Side-chain swaps in a nanobody against a DUF433 domain-containing protein

The target was a bacterial DUF433 domain-containing protein: MATAFRIPAAVEVVSDPEILGGWPCVAGTRIPAETILLYIKAGAPVAEIVTDYPTLPFGGVDAVRRWAEREGRL

The starting binder was a nanobody, numbered here straight along its chain: QVQLQESGGGLVQAGGSLRLSCTTSGFTDSIGLLSWFRQAPGEEREFVGRIITIIDKIRYADSVKGRFTISRDNAKNTFYLQMNSLKTEDTAVYYCAALLEFGREYYWGQGTQVTVSS

Predicted starting complex, target first:
Amino acid sequence: MATAFRIPAAVEVVSDPEILGGWPCVAGTRIPAETILLYIKAGAPVAEIVTDYPTLPFGGVDAVRRWAEREGRL
Amino acid sequence: QVQLQESGGGLVQAGGSLRLSCTTSGFTDSIGLLSWFRQAPGEEREFVGRIITIIDKIRYADSVKGRFTISRDNAKNTFYLQMNSLKTEDTAVYYCAALLEFGREYYWGQGTQVTVSS
């Protein structure tokens, strides 16, 4: 009997009114997307970002990159 | 108008020290990132170090770690690169570059020549 698999939702940048007044953050965190975007623009390796933000979920940097591309920030 | 001005370059013997300055003017928004790069003739620009100013986070290239120090003086709108224990391999034109907190592109200085003689 096969069990249905669900693919976990990708990490996204979200604006939750209860988190930093709706400032865009990596979902499940209080880490502003804008801050991570500065690292990305600096060309920082992901390992550096994770060292500075150890609670950043896997895929969090990619989430910020996708958000920034949609916003015309990259 | 937005400008970055490097200064403090010059000729120094190996083992010596120099302090470079990057004075910023004409910025209407906060600088989010200030980086130092260098370029030797015939080579690509090489990352030296940077400060993410909104969180005071500094990183250095491995080649300069422990010898170079980035600092700032907000009252003078100036960032510094203190270069100690200089080596002939450090000879290059040094550039500062700024990214506004919400900006898309770097603003670059004109560069200042550092020459390290043996």

Every verdict on binding below rests on an assessment of predicted structures, so structures and outcomes alike were computed, not measured.

The first step made the swap I55V in the binder's CDR2, where the isoleucine lay against target Y39. Predicted binding went up, and this variant became the working design. Valine kept the contact with Y39, and neighboring binder I54 now reached target T35. Trimming one carbon may have let the loop settle closer to the target helix.

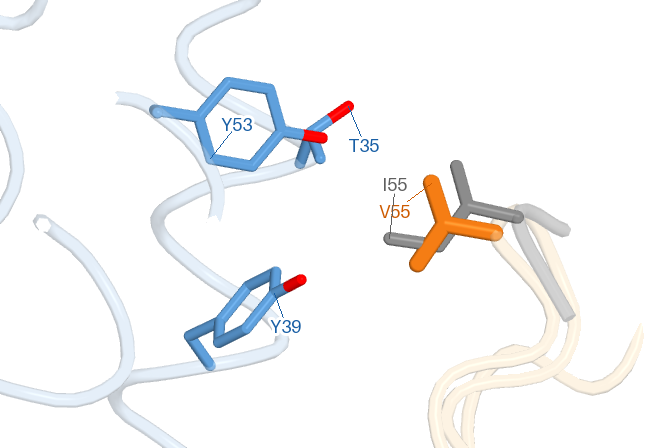
Binder swap I55V with target T35, Y39 and Y53, showing the old side chain in gray, the new one in orange and the target's residues in blue. The close-ups each come from a single predicted structure, whose polar contacts are dashed; some don't hold up in repeat predictions, and the text doesn't count them.

The second step paired R50S in CDR2 with F102D in CDR3. Binder R50 had rested on target A42 and formed a salt bridge with E48, while F102 had leaned on target W23 and E34. The pair made the nanobody bind far better in the prediction, and both swaps were carried forward. S50 only grazed A42, and D102 made a backbone hydrogen bond to target R73. Binder L33, I52 and K57 gained contacts with target K41, A42 and Y39, respectively, although binder R104 lost its hydrogen bond to the backbone of target G72. Shedding bulk possibly allowed a closer fit, but neither swap could be credited alone.

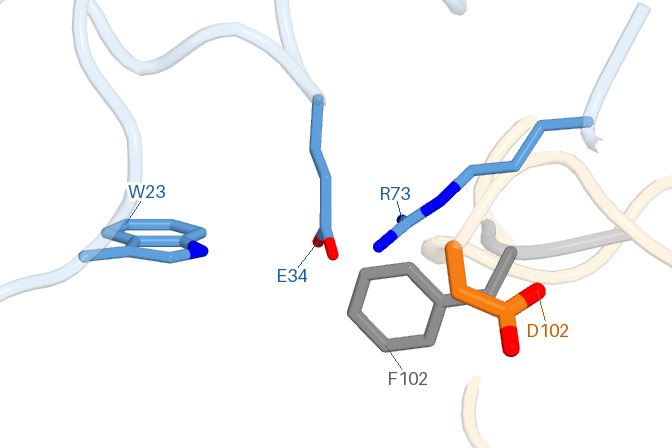
Binder swap F102D with target W23, E34 and R73.

Next came L33Y in CDR1 and L99R in CDR3. Both leucines had touched target K41, and L33 also met A42. Carrying these swaps, the binder was predicted to interact far more weakly than the working design, and they were dropped. The variant could not be placed reliably on the target. Tyrosine may have been too large, or arginine may have been repelled by the lysine.

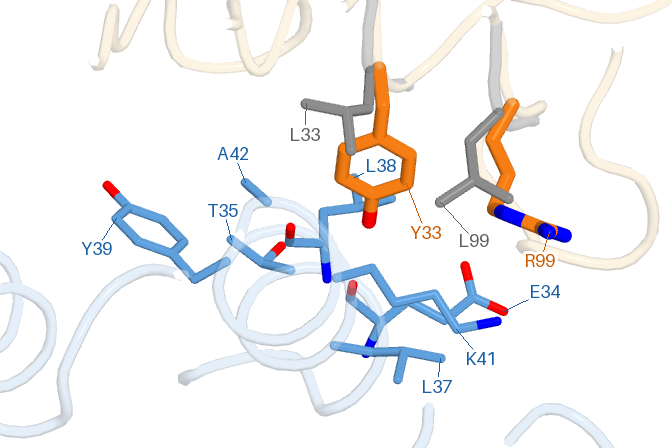
Binder swaps L33Y and L99R, laid onto the earlier design's pose, with target residues including L38, K41 and A42.

The fourth step combined I52V and L100F. Binder I52, in CDR2, had nestled among target L38, Y39 and A42, whereas L100, in CDR3, only brushed L38. Introducing the pair decreased the computed affinity, so the working design stood. V52 kept only L38, F100 still hardly reached the target, and binder R59 lost a hydrogen bond to the backbone of target G43. Thinner packing at position 52 was a plausible cause, though it was not isolated.

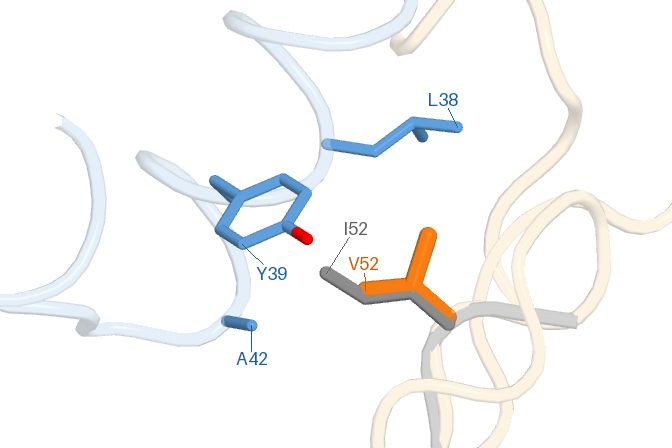
Binder swap I52V with target L38, Y39 and A42.

L99D and R104L followed, both in CDR3. Binder L99 had lain against target K41. R104 had held target E71 by a salt bridge and a hydrogen bond to its backbone, while resting against the like-charged R73. Relative to the working design, the swaps seemed to strongly disfavor the modelled complex, and neither was kept. D99 formed a salt bridge with K41, and L104 retained R73 but lost E71. An ion pair must repay the cost of shedding water, and the new one may not have made up for what was removed.

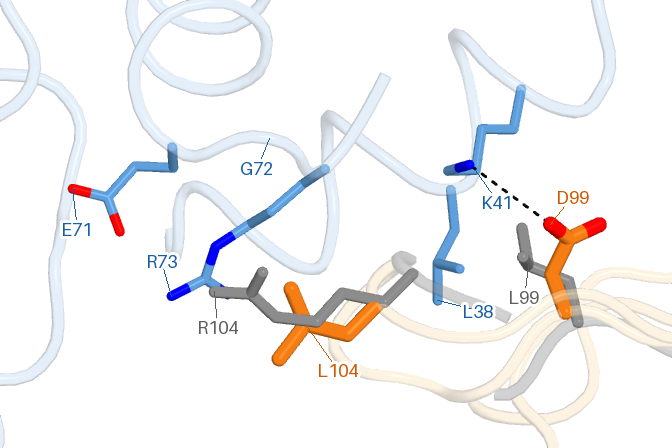
Binder swaps R104L and L99D with target L38, K41, E71, G72 and R73.

The sixth step tried I52L alone, at the binder position touching target L38, Y39 and A42. The model indicated a greatly weakened interface, and isoleucine stayed. Leucine lost A42, binder I54 came away from target T35, and binder V55 and K57 both left Y39. The two isomers differ only in where they branch, which suggested that shape at this position set the seating of the whole loop.

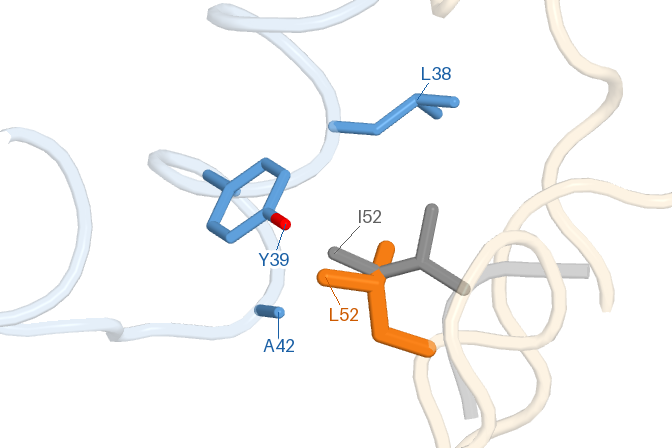
Binder swap I52L with target L38, Y39 and A42.

R59M then replaced a CDR2 arginine that hydrogen-bonded to the backbone of target A42 and G43, touched A44 and formed a salt bridge with E48. Predicted binding fell steeply, and the swap was set aside. No dependable structure of the complex emerged. Methionine is long and flexible but has neither the charge nor the hydrogen-bond donors of arginine, which probably mattered at the end of this target helix.

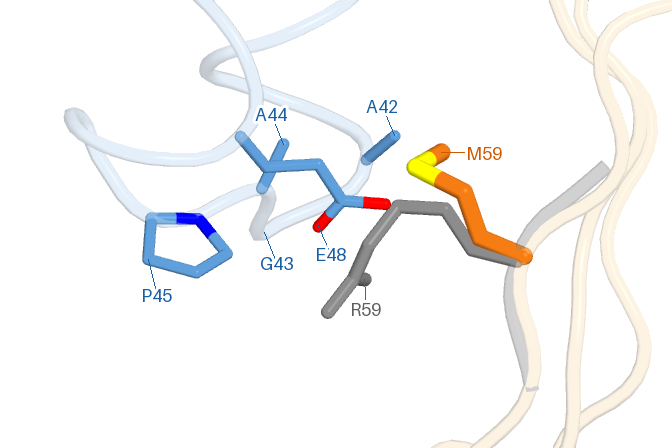
Binder swap R59M, laid onto the earlier design's pose, with target A42, G43, A44, P45 and E48.

The eighth step joined I52L to Y106E in CDR3. Binder I52 had contacted target L38, Y39 and A42, and Y106 had just skimmed K41. The nanobody was predicted to bind far worse, leaving the working design as it was. Its position on the target was uncertain. Since I52L had already been very costly alone, the result said little about glutamate at 106.

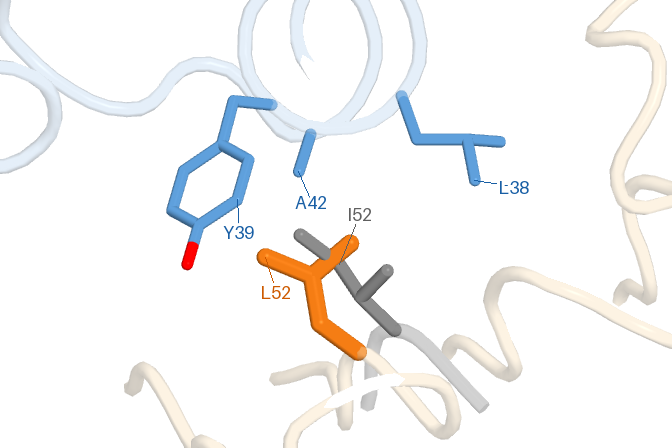
Binder swap I52L, one of this pair, beside target L38, Y39 and A42.

G32M added a side chain in CDR1, where the glycine made only glancing contact with target L38. With methionine there, the modelled interaction was far weaker than that of the working design, so glycine remained. There was no trustworthy arrangement to inspect. A glycine with little contact can still matter, because it fits tight spaces and permits unusual backbone angles, and either could have applied here.

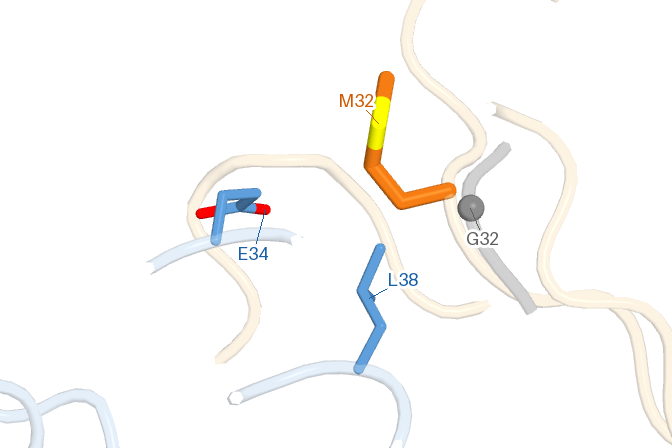
Binder swap G32M with target E34 and L38.

The tenth step, R59Q, returned to the binder arginine that engaged target A42, G43, A44 and E48. Introducing glutamine sharply decreased the expected affinity, and it was not adopted. The binding geometry was left unresolved. Glutamine can donate hydrogen bonds yet fared like methionine, suggesting that the site called for arginine's charge or reach as well as polarity.

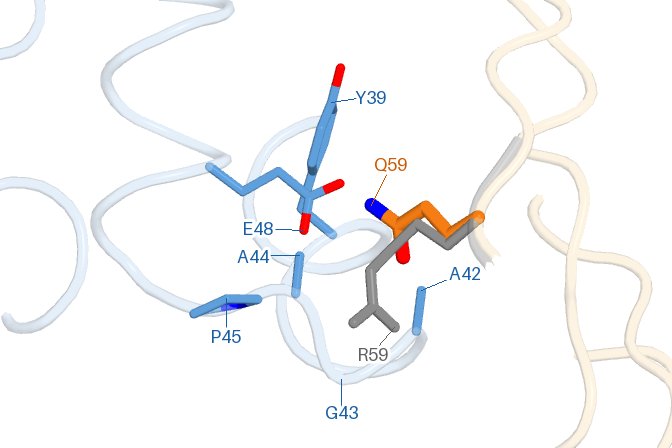
Binder swap R59Q, laid onto the earlier design's pose, with target residues including A42, G43, A44 and E48.

G32W and I52Y put aromatic rings in place of the binder glycine near target L38 and the isoleucine against L38, Y39 and A42. Compared with the working design, they appeared in the prediction to heavily disfavor complex formation, and both were discarded. No credible placement was found. Crowding along the helix was a reasonable guess, but either ring could have been responsible.

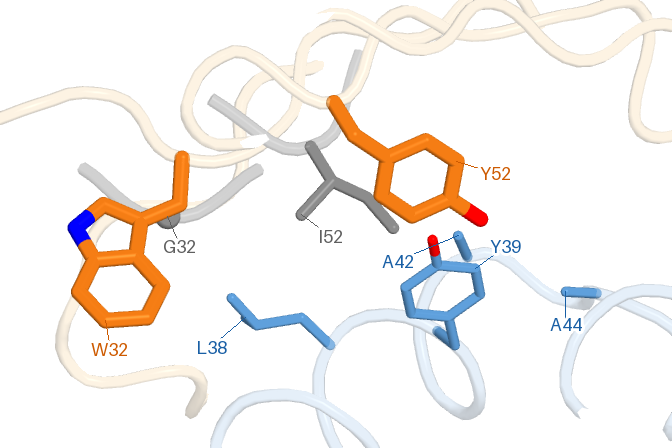
Binder swaps I52Y and G32W with target L38, Y39, A42 and A44.

The twelfth step, L33G with L99V, shortened the two binder leucines that together covered target K41 and A42. According to the model, the interface became much weaker, and the leucines were retained. The new contacts could not be read with confidence. With larger and smaller replacements both faring badly, leucine's size seemed to suit this patch, although neither position was changed alone.

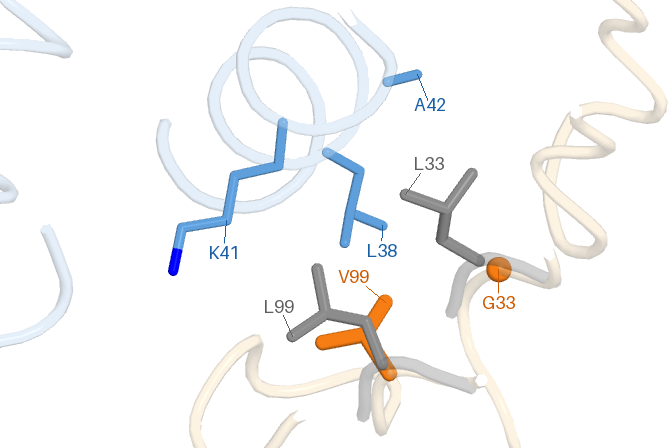
Binder swaps L33G and L99V, laid onto the earlier design's pose, with target L38, K41 and A42.

K57Y and R104W came next. Binder K57, in CDR2, had lain along target Y39 and formed salt bridges with E48 and D52, while R104 had paired with target E71 and touched R73. Computed binding dropped a long way, and the working design was unchanged. The variant had no well-defined position on the target. Removing positive partners from two acidic sites was a likely reason, though the bulk of the rings may also have counted.

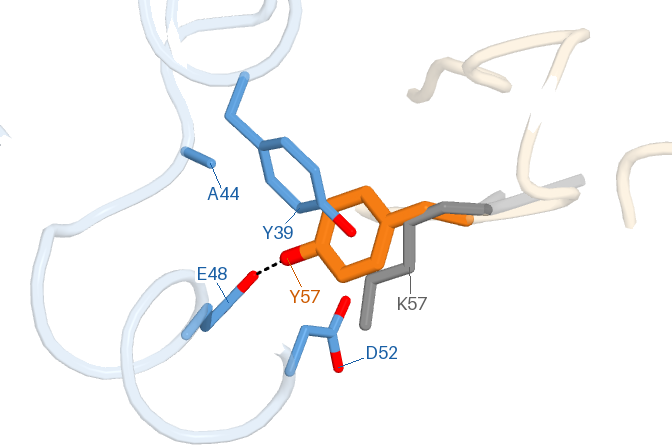
Binder swap K57Y with target Y39, A44, E48 and D52.

The fourteenth step was G103S, at a CDR3 glycine that made a backbone hydrogen bond to target K41. Serine made the nanobody bind far worse in the model and was not kept. That bond survived, but the hydrogen bonds from binder D102 to target R73 and from binder R59 to target G43 disappeared, as did the contact of binder V55 with Y39. Losses so widely spread suggested that even a small side chain altered the loop and shifted the binder.

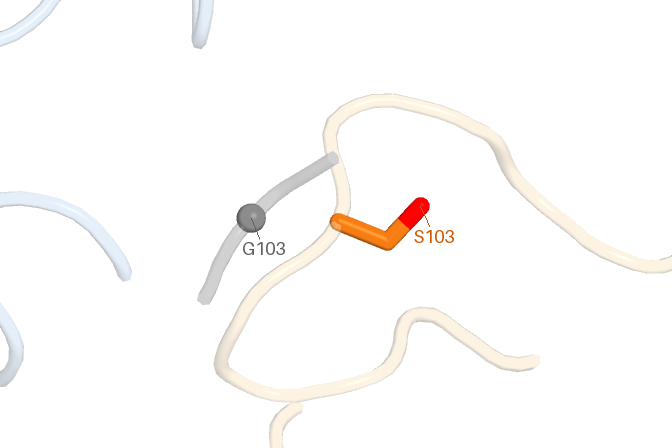
Binder swap G103S, with the old binder laid onto the new pose and no target residue near enough to draw.

D102F and R104T then changed the binder aspartate that had a backbone hydrogen bond to target R73, and the arginine that engaged E71 and R73. Carrying both, the binder formed a weaker predicted interaction than the working design, which stayed in place. F102 lay against target W23, E34 and R73, T104 touched only R73, and binder V55 lost Y39. The added aromatic packing apparently did not offset the lost contacts, though the two swaps could not be separated.

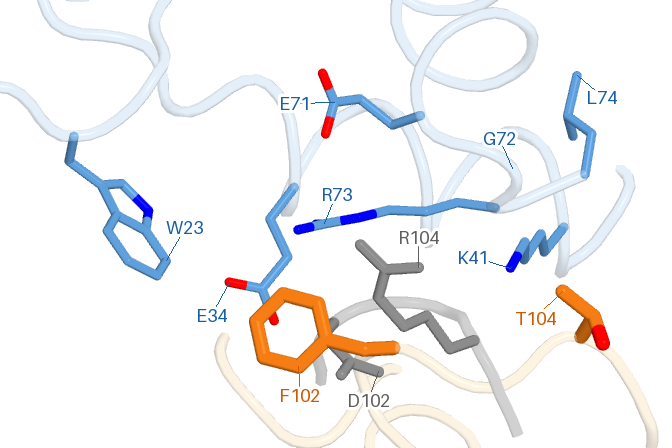
Binder swaps R104T and D102F with target residues including W23, E34, E71 and R73.

The sixteenth step, G32L, revisited the CDR1 glycine at the edge of target L38. Introducing leucine greatly decreased the modelled affinity, and glycine was again retained. No reliable complex was obtained. The result echoed those with methionine and tryptophan, supporting the inference that this position could not accommodate a large side chain.

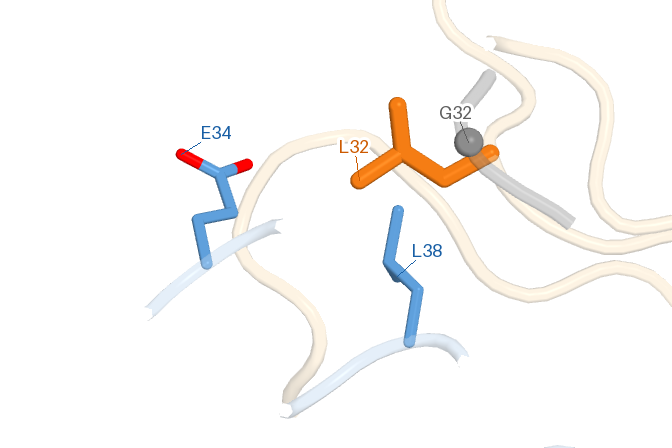
Binder swap G32L with target E34 and L38.

E101L was then paired with G103W in CDR3. Binder E101 had lightly touched target E34 and L38, and G103 had made its backbone hydrogen bond to K41. Against the working design, the pair was predicted to make complex formation far less favorable, and it was dropped. The structure was too uncertain to assign contacts. Tryptophan was the likelier cause, given the cost of serine at 103, but leucine's share remained unknown.

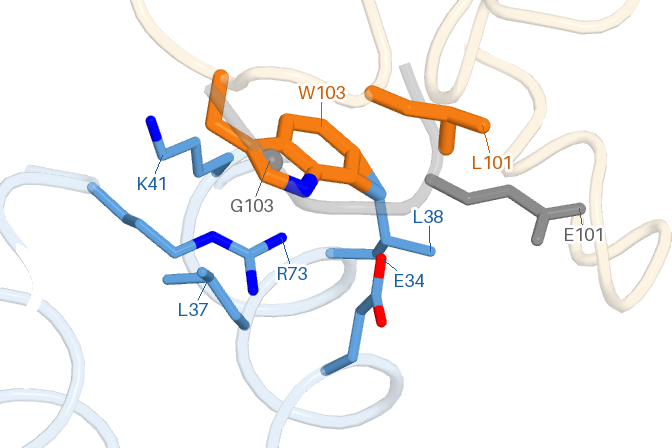
Binder swaps G103W and E101L with target E34, L37, L38, K41 and R73.

The eighteenth step made E101T and Y106W at the rim of the interface, where binder E101 brushed target E34 and L38, and Y106 brushed K41. The model indicated a stronger interface, and both swaps entered the working design. The new residues touched the same partners just as lightly, so the contacts did not explain the gain. Removing a negative charge near E34 may have helped, or tryptophan may have steadied CDR3.

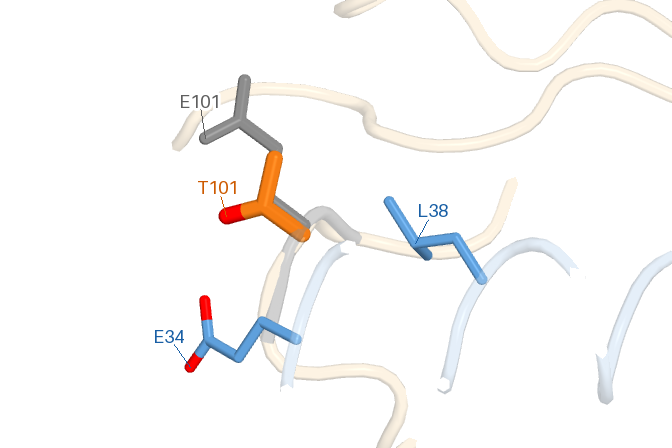
Binder swap E101T with target E34 and L38.

D102K reversed the charge of the CDR3 residue with the backbone hydrogen bond to target R73. Predicted binding stayed about the same, and the working design kept its aspartate. K102 rested against R73 without that bond, and binder L33, T101 and R104 gained contacts with target L38, E34 and L74, respectively. Meanwhile R104 lost its bonds to target E71, and V55 left Y39. Gains and losses perhaps cancelled, and a negative charge at 102 appeared unnecessary.

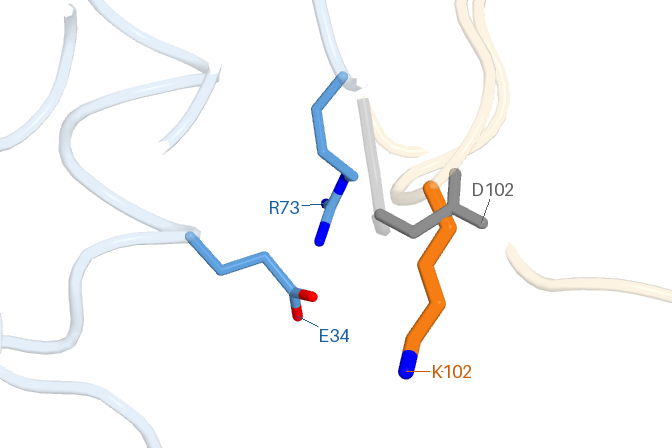
Binder swap D102K with target E34 and R73.

The best design of the series carried R50S, I55V, E101T, F102D and Y106W, and was predicted to bind far better than the start, with a confidently modelled interface: QVQLQESGGGLVQAGGSLRLSCTTSGFTDSIGLLSWFRQAPGEEREFVGSIITIVDKIRYADSVKGRFTISRDNAKNTFYLQMNSLKTEDTAVYYCAALLTDGREWYWGQGTQVTVSS

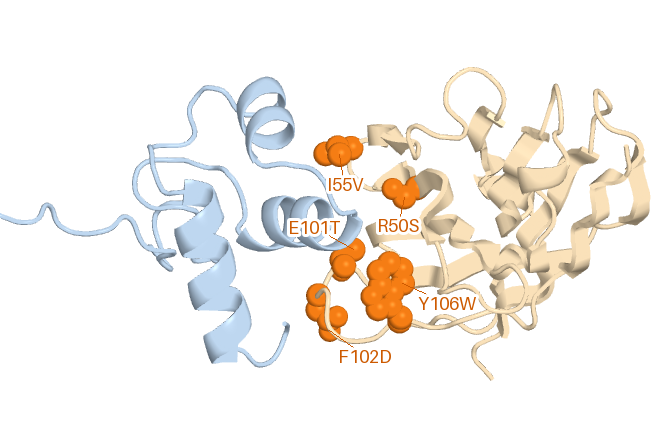
The whole final complex, with the target in pale blue, the binder in pale orange and the side chains that differ from the start as orange spheres.

Taken together, the predictions favored closely fitted aliphatic side chains along the target helix from T35 to A42. Binder I52 sat against L38, Y39 and A42, where even leucine was a poor substitute. Binder I54 covered T35 and L38, valine suited position 55 better than isoleucine, and leucines at 33 and 99 lay against target K41.

Around that patch, they favored positive binder residues facing the target's acids: K57 for E48 and D52, R59 for E48 and the backbone of A42, and R104 for E71. The evidence was firmest for R59, which was swapped alone. K57 and R104 changed only alongside other swaps, and the E71 salt bridge was once lost at no net cost.

The predictions also favored glycine at binder positions 32 and 103, serine at 50 together with aspartate or lysine at 102, and threonine at 101 together with tryptophan at 106. The changes to avoid were adding side chains at those glycines, reshaping I52, replacing the two leucines together and removing the charge of R59. An extra salt bridge or aromatic contact did not improve predicted binding when it came with the loss of R104.